A proline in a loop of the target, a DUF427 domain-containing protein, lies at the heart of the site considered here, with an isoleucine and a tyrosine close by. The binder is a 122-residue nanobody.

Target sequence: MDALRSHRHVRIELDDVLLAETECPVLLFETGLPTRYYIDRTDIDFSHLKPSPTQTICPYKGITSGYWSVEIGERLHPDLAWTYRHPTISVVEIAGMVAFYNEKLDIYVDQALLSRPSTHFG

Starting nanobody: QVQLQESGGGSVQPGGSLTLSCAASGYTFSDYNDGWFRQAPGKENEGVAAISSDGSSMTYADSVKGRFTISRDNAKDTVYLRMNSLKPEDTAIYYCASQKGGGTFEPGKLYWGQGTQVTVSS

Backbone model:
């Protein structure tokens, strides 16, 4: 599991609505998972994000300190984003940043739309 | 069917020790990450500890670090939580949870046990 600070341009959309856009993501590479793009909160449009009480434990990253659902119009997409305020020391780079669920939304890296990964999450 | 059963709860004085067990059946336990959660009266569910499917990585809540140890025995399909130096604030119902993953814990469905009561009082 490796975290990399990057200067790639990352833009995240759902239903053609911009959720986040950054030029300084942290890329998290995890065995058996798609690359997760962690984005500074200042680069996120929280107007579409609704807090969720969901909590999970990761044996490698720690305990999530927040989840968000995405609301667009009258549609609610549950639990699509998360954060670790106090991640494990091995991934301290992601502390307080927000990641989005690659499997269920559109991620553009350097203007190229990524293929949505196939995982047991969606 | 998928079943998780906790045992080992009980009453103990402050400073005492207990070991919880969670026996799994109805699925391939060695493919799953496991964790312990707890809920005290009037409080939200709190993640306590997690362990990877092969037992090589562990995460703990700050409130239990240095006092609690999570472990697993994949030959017995069992996960353990050894609790030392117990405090009154550790009083809660403790739940075992299991989630299939590729080495990380992601948003999704958890299999839950029934819970076992731990009471720490003088």
């Amino acid at each position: 599991m490796d975290a990399l600070r990057s200067h790639r341009h990352v833009r995240i959309e759902l239903d053609d609505v911009l959720l986040a856009e950054t030029e300084c993501p942290v890329l998290l590479f995890e065995t058996g998972l798609p690359t997760r793009y962690y984005i500074d909160r200042t680069d996120i449009d929280f107007s579409h994000l609704k807090p969720s009480p969901t909590q999970t434990i990761c044996p490698y990253k720690g305990i999530t300190s927040g989840y968000w659902s995405v609301e667009i119009g009258e549609r609610l997409h549950p639990d699509l984003a998360w954060t670790y305020r106090h991640p494990t020391i091995s991934v301290v780079e992601i502390a307080g940043m927000v990641a989005f669920y690659n499997e269920k939304l559109d991620i553009y890296v350097d203007q190229a739309l990524l293929s949505r990964p196939s995982t047991h999450f969606g | 069917q998928v079943q998780l059963q906790e045992s080992g709860g009980g009453s103990v004085q402050p400073g005492g020790s207990l070991t919880l067990s969670c026996a799994a059946s109805g699925y391939t336990f060695s493919d799953y990450n496991d964790g312990w959660f707890r809920q005290a009266p009037g409080k939200e569910n709190e993640g306590v500890a997690a362990i990877s499917s092969d037992g090589s990585s562990m995460t703990y809540a700050d409130s239990v670090k240095g006092r609690f140890t999570i472990s697993r025995d994949n030959a017995k399909d069992t996960v353990y939580l050894r609790m030392n130096s117990l405090k009154p604030e550790d009083t809660a119902i403790y739940y075992c949870a299991s989630q299939k993953g590729g080495g990380t814990f992601e948003p999704g469905k958890l299999y839950w046990g029934q819970g076992t009561q731990v009471t720490v009082s003088s």

Residues are numbered sequentially along each chain, not by an antibody scheme. All structures and changes in binding are computational predictions, unconfirmed by measurement.

Initially, the nanobody's CDR2 covers the target loop from Ile57 to Gly62. Framework Phe37 and CDR3 Phe105 also meet target Ile57, while the backbone of framework Gly47 hydrogen-bonds to target Gln55. Each variant is made from, and compared with, the current lead, at first the starting nanobody.

## Ser52 to Leu

Swapping CDR2 Ser52 to Leu is predicted to destabilize the complex. Serine rests against target Pro59 and Tyr60, whereas the leucine variant cannot be placed reliably. There may be too little room for a larger side chain.

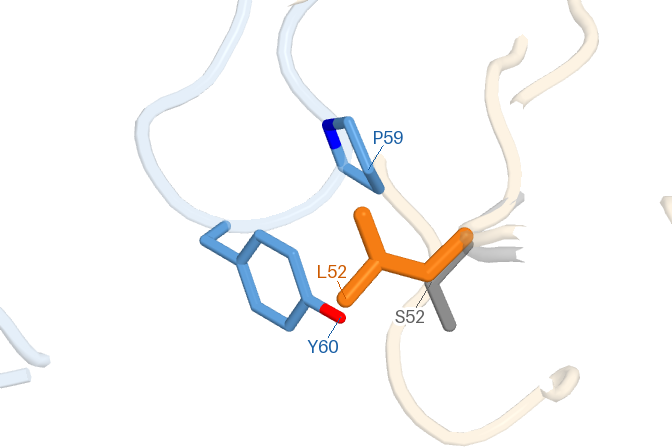
Ser52 to Leu overlaid on the earlier pose, with the old side chain gray, the new one orange and target Pro59 and Tyr60 blue. Throughout, dashed lines are the polar contacts of just the one model drawn; the text follows the consensus of the predictions, so the two can differ.

## Gly101 to Thr

With Gly101 to Thr in CDR3, predicted binding stays put. Glycine only grazes target His120 and threonine finds no lasting partner, so little seems at stake. The swap is not kept.

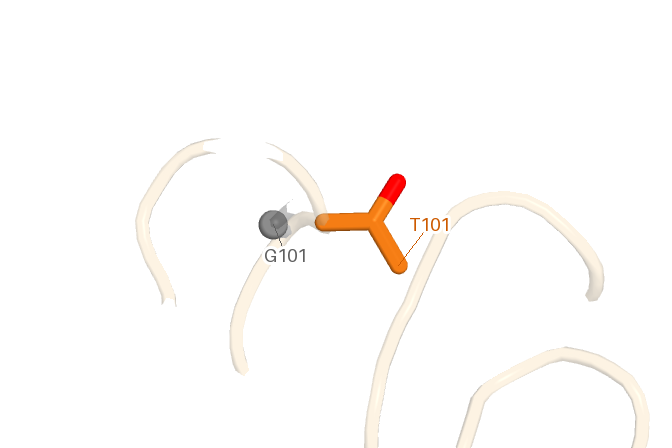
Gly101 to Thr, with the old binder overlaid on the new pose and no target residue near enough to draw.

## Ala50 to Asn and Thr59 to Ile

Combining Ala50 to Asn with Thr59 to Ile in CDR2 weakens the modelled interaction. In the current lead, Ala50 lies against target Ile57 and Pro59, and Thr59 hydrogen-bonds to the target backbone at Cys58 and Pro59. The variant's pose is uncertain; either an amide on a nonpolar patch or the missing hydroxyl could be responsible.

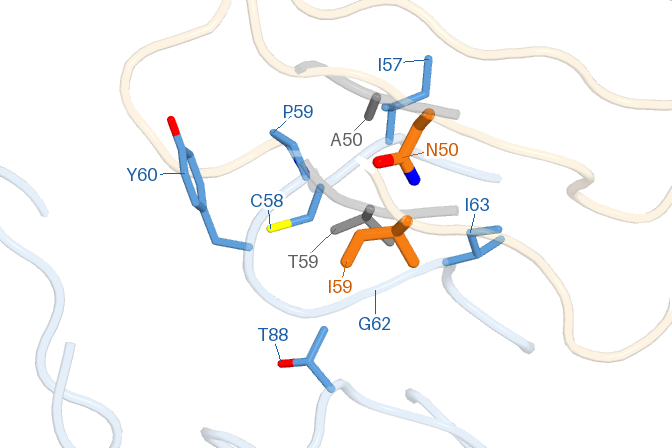
Ala50 to Asn and Thr59 to Ile beside target Ile57, Cys58, Pro59 and Gly62.

## Glu106 to Thr

Glu106 to Thr in CDR3 probably brings a loss in predicted affinity. Glutamate leans on target Phe121, and no dependable pose emerges with threonine. Its shorter reach or lack of charge may matter.

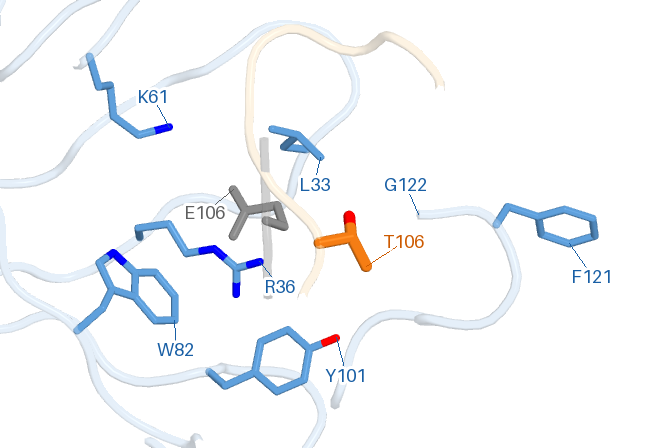
Glu106 to Thr among target residues including Arg36, Lys61 and Phe121.

## Asp54 to Trp, Ser56 to Asn and Phe105 to Lys

Together, Asp54 to Trp, Ser56 to Asn and Phe105 to Lys leave computed stability about unchanged. In CDR2, position 54 stays free of the target and Asn56 merely brushes its Tyr60. In CDR3, position 105 exchanges packing on target Ile57 for glancing contacts around target Glu103.

The pose shifts: binder Thr59 loses a hydrogen bond but meets target Tyr60, Asn33 reaches target Pro59, and Gln99 bonds to the backbone of target Gln55. Gains and losses may cancel, and none of the swaps is retained.

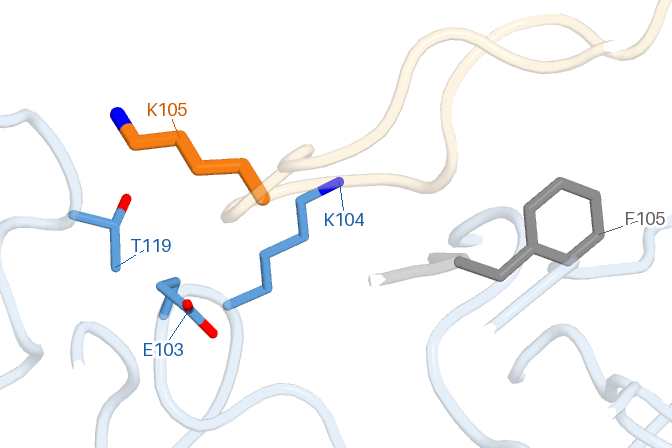
Phe105 to Lys near target Glu103, Lys104 and Thr119, with the old binder overlaid on the new pose.

## Ser56 to His

Predicted binding holds level with Ser56 to His. Neither side chain at this CDR2 position steadily engages the target. Binder Asn33 and Asp62 pick up target Pro59 and His86, respectively, without evident benefit, and the current lead stands.

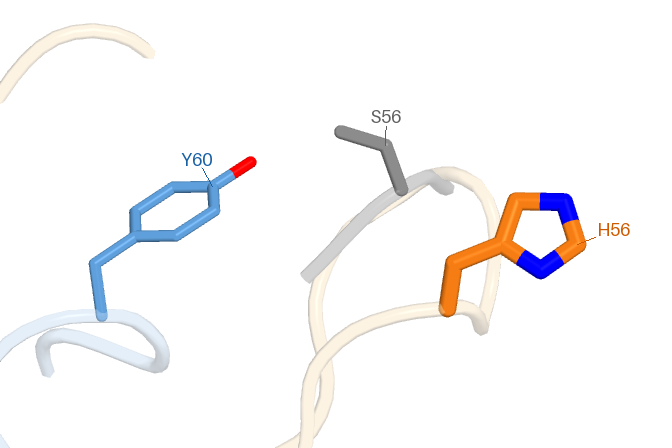
Ser56 to His near target Tyr60.

## Ile51 to Leu

In the Ile51 to Leu variant, the modelled interaction is preserved. Both isomers only skim target Pro59 from CDR2, which may explain the tolerance. Packing on that proline passes from binder Thr59 to Asn33, and the swap is set aside.

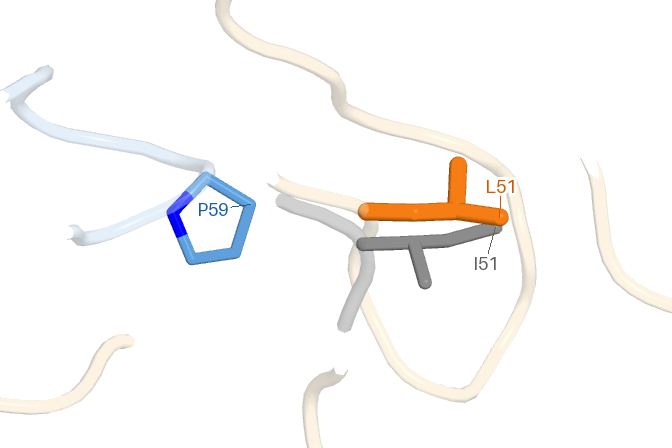
Ile51 to Leu beside target Pro59.

## Phe105 to Ser and Pro107 to Arg

Phe105 to Ser with Pro107 to Arg, both in CDR3, probably makes no real difference to predicted affinity. Serine gives up target Ile57. Arginine, replacing a proline that hardly touched the target, lies against its Tyr101 and hydrogen-bonds to its Asp79 backbone. As the pose shifts, binder Thr59 releases target Pro59 and binder Asn33 meets it. The apparently even trade is not carried forward.

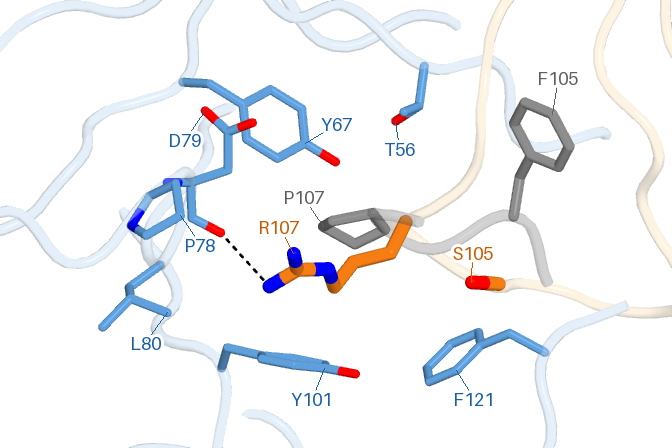
Phe105 to Ser and Pro107 to Arg, with target residues including Tyr67, Asp79 and Tyr101.

## Ser52 to Thr and Gly103 to Leu

Ser52 to Thr with Gly103 to Leu is expected to destabilize the complex. Both original residues adjoin target Pro59 and Tyr60, the CDR3 glycine only lightly. The variant has no trustworthy pose, and added bulk at either position could be the cause.

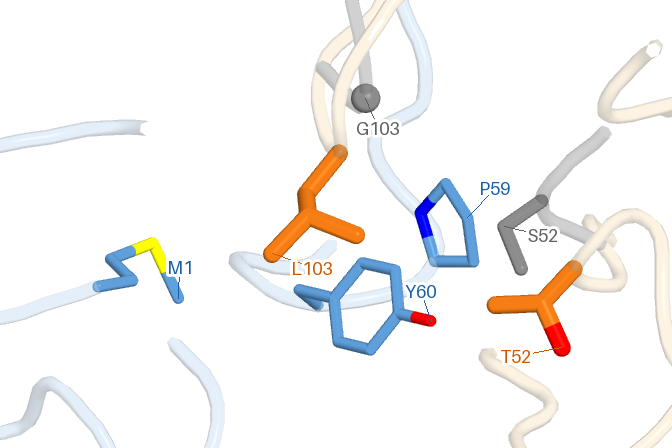
Ser52 to Thr and Gly103 to Leu with target Met1, Pro59 and Tyr60.

## Ser52 to Arg

Computed binding goes down with Ser52 to Arg. Serine's fit against target Pro59 and Tyr60 gives way to an uncertain pose. Since charged arginine and nonpolar leucine both fare poorly, size is the likelier problem.

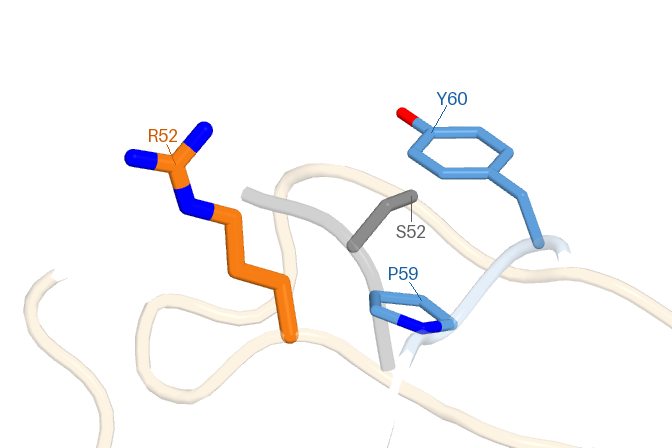
Ser52 to Arg beside target Pro59 and Tyr60.

## Ala50 to Ser, Ile51 to Leu and Gly102 to Ala

The predicted interaction weakens in the variant carrying Ala50 to Ser, Ile51 to Leu and Gly102 to Ala. No reliable pose is found. The leucine was tolerated alone, so suspicion falls on a hydroxyl beside target Ile57 and Pro59, or on stiffening CDR3 where Gly102 grazed target His120.

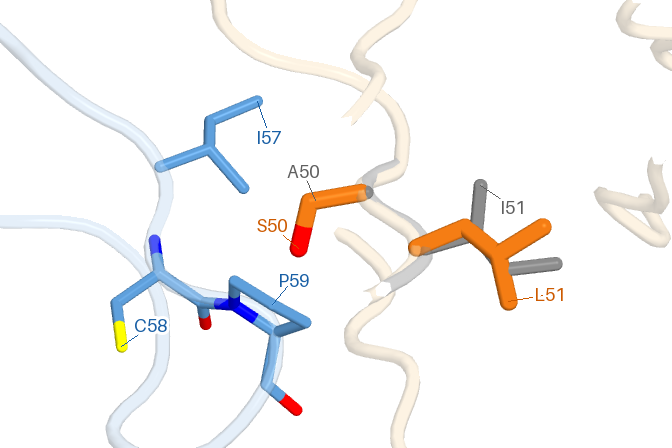
Ala50 to Ser and Ile51 to Leu overlaid on the earlier pose, with target Ile57, Cys58 and Pro59.

## Ser52 to Ile and Gly102 to Asn

Ser52 to Ile with Gly102 to Asn reads as a probable loss in computed affinity. The original residues touch target Pro59 and Tyr60 and, faintly, His120; their replacements cannot be positioned with confidence. Crowding at position 52 again fits, although the glycine swap may contribute.

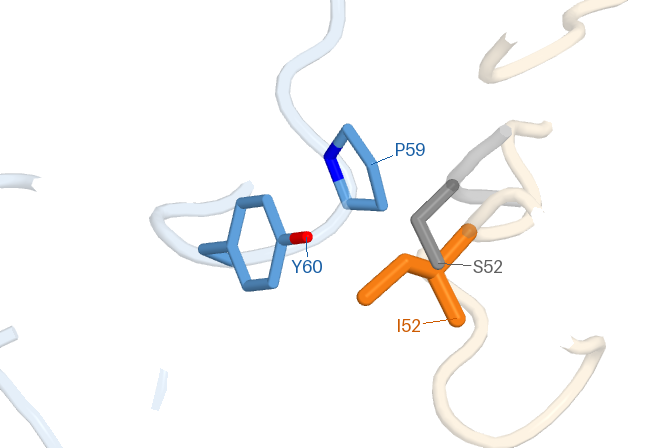
Ser52 to Ile beside target Pro59 and Tyr60.

## Thr59 to Tyr and Pro107 to His

Thr59 to Tyr with Pro107 to His is predicted to stabilize the complex greatly, and this variant becomes the current lead. Tyrosine gives up threonine's bonds to the target backbone at Cys58 and Pro59, instead spanning target Gly62, Ile63 and Thr88 and hydrogen-bonding to the backbone of His86. Histidine settles against target Trp82, Tyr101 and Phe121, whereas proline made only marginal contacts.

In the shifted pose, binder Asn33 meets target Pro59, Asn45 bonds to target Gln55, and the Glu106 backbone bonds to target Tyr67. Both rings plausibly reach surface their predecessors could not, but neither can be credited alone.

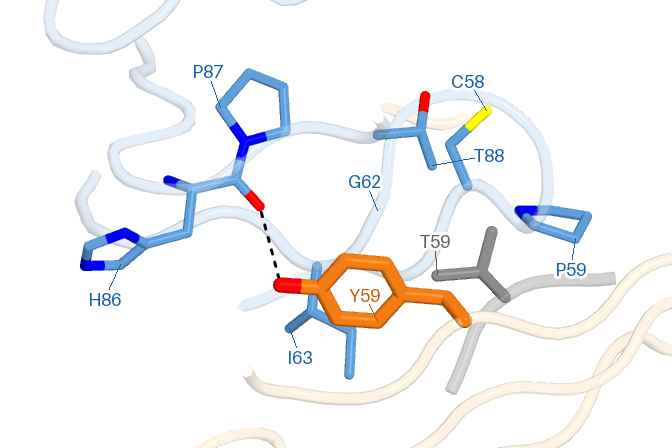
Thr59 to Tyr with target residues including Gly62, Ile63, His86 and Thr88.

## Asn33 to Tyr, Thr104 to Asp and Phe105 to Ser

Predicted binding goes up with Asn33 to Tyr, Thr104 to Asp and Phe105 to Ser, and all three are kept. In CDR1, tyrosine extends asparagine's contact with target Pro59 to Ile57 and Tyr60, a surface suited to an aromatic ring.

In CDR3, aspartate turns a hydrogen bond with target Arg36 into a salt bridge and touches target Leu33, though it approaches the like charge of target Glu103. Serine retains the contact with target Cys58 that phenylalanine made in this pose but loses Tyr60. The binder's Glu106 backbone also gains a bond to target Tyr101. The separate contributions remain unresolved.

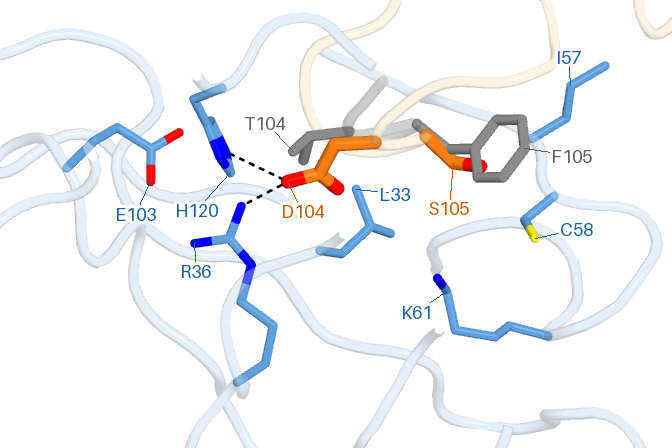
Thr104 to Asp and Phe105 to Ser with target residues including Leu33, Arg36, Cys58 and Glu103.

## Asp34 to Met

In the Asp34 to Met variant, the modelled interaction strengthens, making it the current lead. Both residues at this CDR1 position scarcely reach target Ile57. Elsewhere, binder His107 renews its packing on target Trp82, while Glu106 loses its bond to target Tyr101. These contacts do not clearly explain the gain; removing a charge near a nonpolar patch might help.

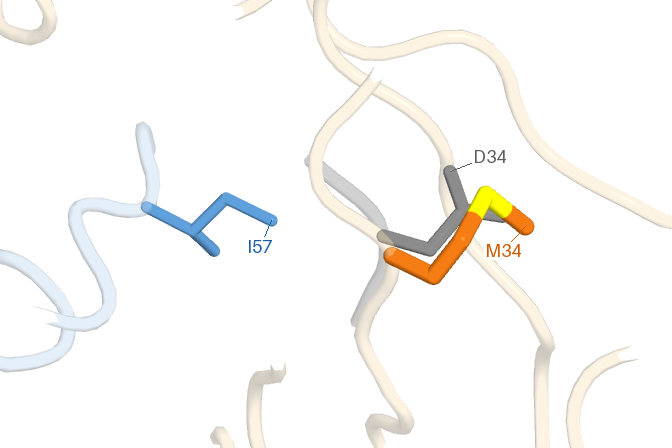
Asp34 to Met near target Ile57.

## Ala50 to Ile

Ala50 to Ile probably has no real effect on predicted affinity. Alanine now touches only target Ile57; isoleucine adds target Pro59, Gly62 and Ile63, while binder Leu110 loses target Thr56. Nonpolar bulk appears tolerated but unrewarded, and alanine stays.

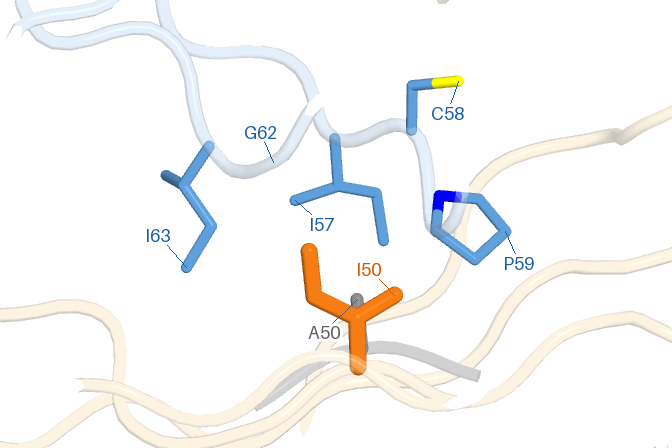
Ala50 to Ile with target Ile57, Cys58, Pro59, Gly62 and Ile63.

## Glu106 to Phe and Leu110 to Val

Glu106 to Phe with Leu110 to Val, both in CDR3, is predicted to destabilize the complex severely. Despite lying near target Glu30, glutamate forms a salt bridge with target Lys61, hydrogen-bonds to Tyr84 and rests against it and Trp82. Phenylalanine cannot make those polar side-chain bonds and moves to target Lys104, Thr119 and Phe121. Leucine spans target Gln55 to Ile57, whereas the shorter valine keeps only Thr56.

The pose shifts, and binder Asp104 abandons target Arg36 for Lys61 and Trp82. Disruption of the charged network is a plausible cause, though reduced packing may share the blame.

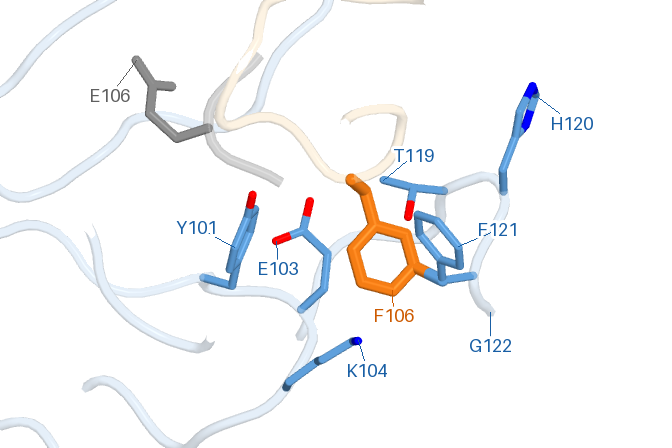
Glu106 to Phe near target Lys104, Thr119 and Phe121, with the old binder overlaid on the new pose.

## What the predictions favor

The best design is the Asp34 to Met variant, which also carries Asn33 to Tyr, Thr59 to Tyr, Thr104 to Asp, Phe105 to Ser and Pro107 to His. It is predicted to bind far better than the start, with a confidently modelled interface.

Final nanobody: QVQLQESGGGSVQPGGSLTLSCAASGYTFSDYYMGWFRQAPGKENEGVAAISSDGSSMYYADSVKGRFTISRDNAKDTVYLRMNSLKPEDTAIYYCASQKGGGDSEHGKLYWGQGTQVTVSS

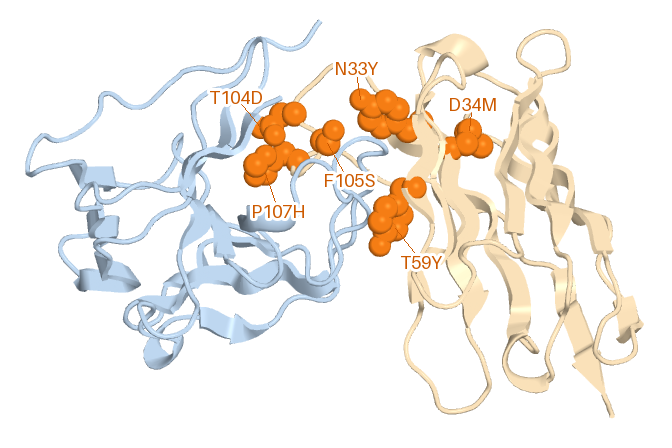
The final complex, with the target pale blue, the binder pale orange and side chains that differ from the start as orange spheres.

The predictions favor enclosing the target's loop from Gln55 to Ile63 with aromatic and nonpolar side chains: binder Tyr33, Phe37, Ala50, Tyr59 and Leu110. They also favor a ring at binder position 107 against target Trp82 and Tyr101, and acids at 104 and 106 facing target Arg36 and Lys61. Most of these preferences rest on contacts and combined swaps; only methionine at 34 shows a gain in isolation.

Binder positions 51, 54, 56, 101 and 105 appear tolerant of the swaps tried. The predictions argue against enlarging Ser52 or replacing Glu106 and, less certainly, against polar side chains at 50 or the loss of Gly102 or Gly103.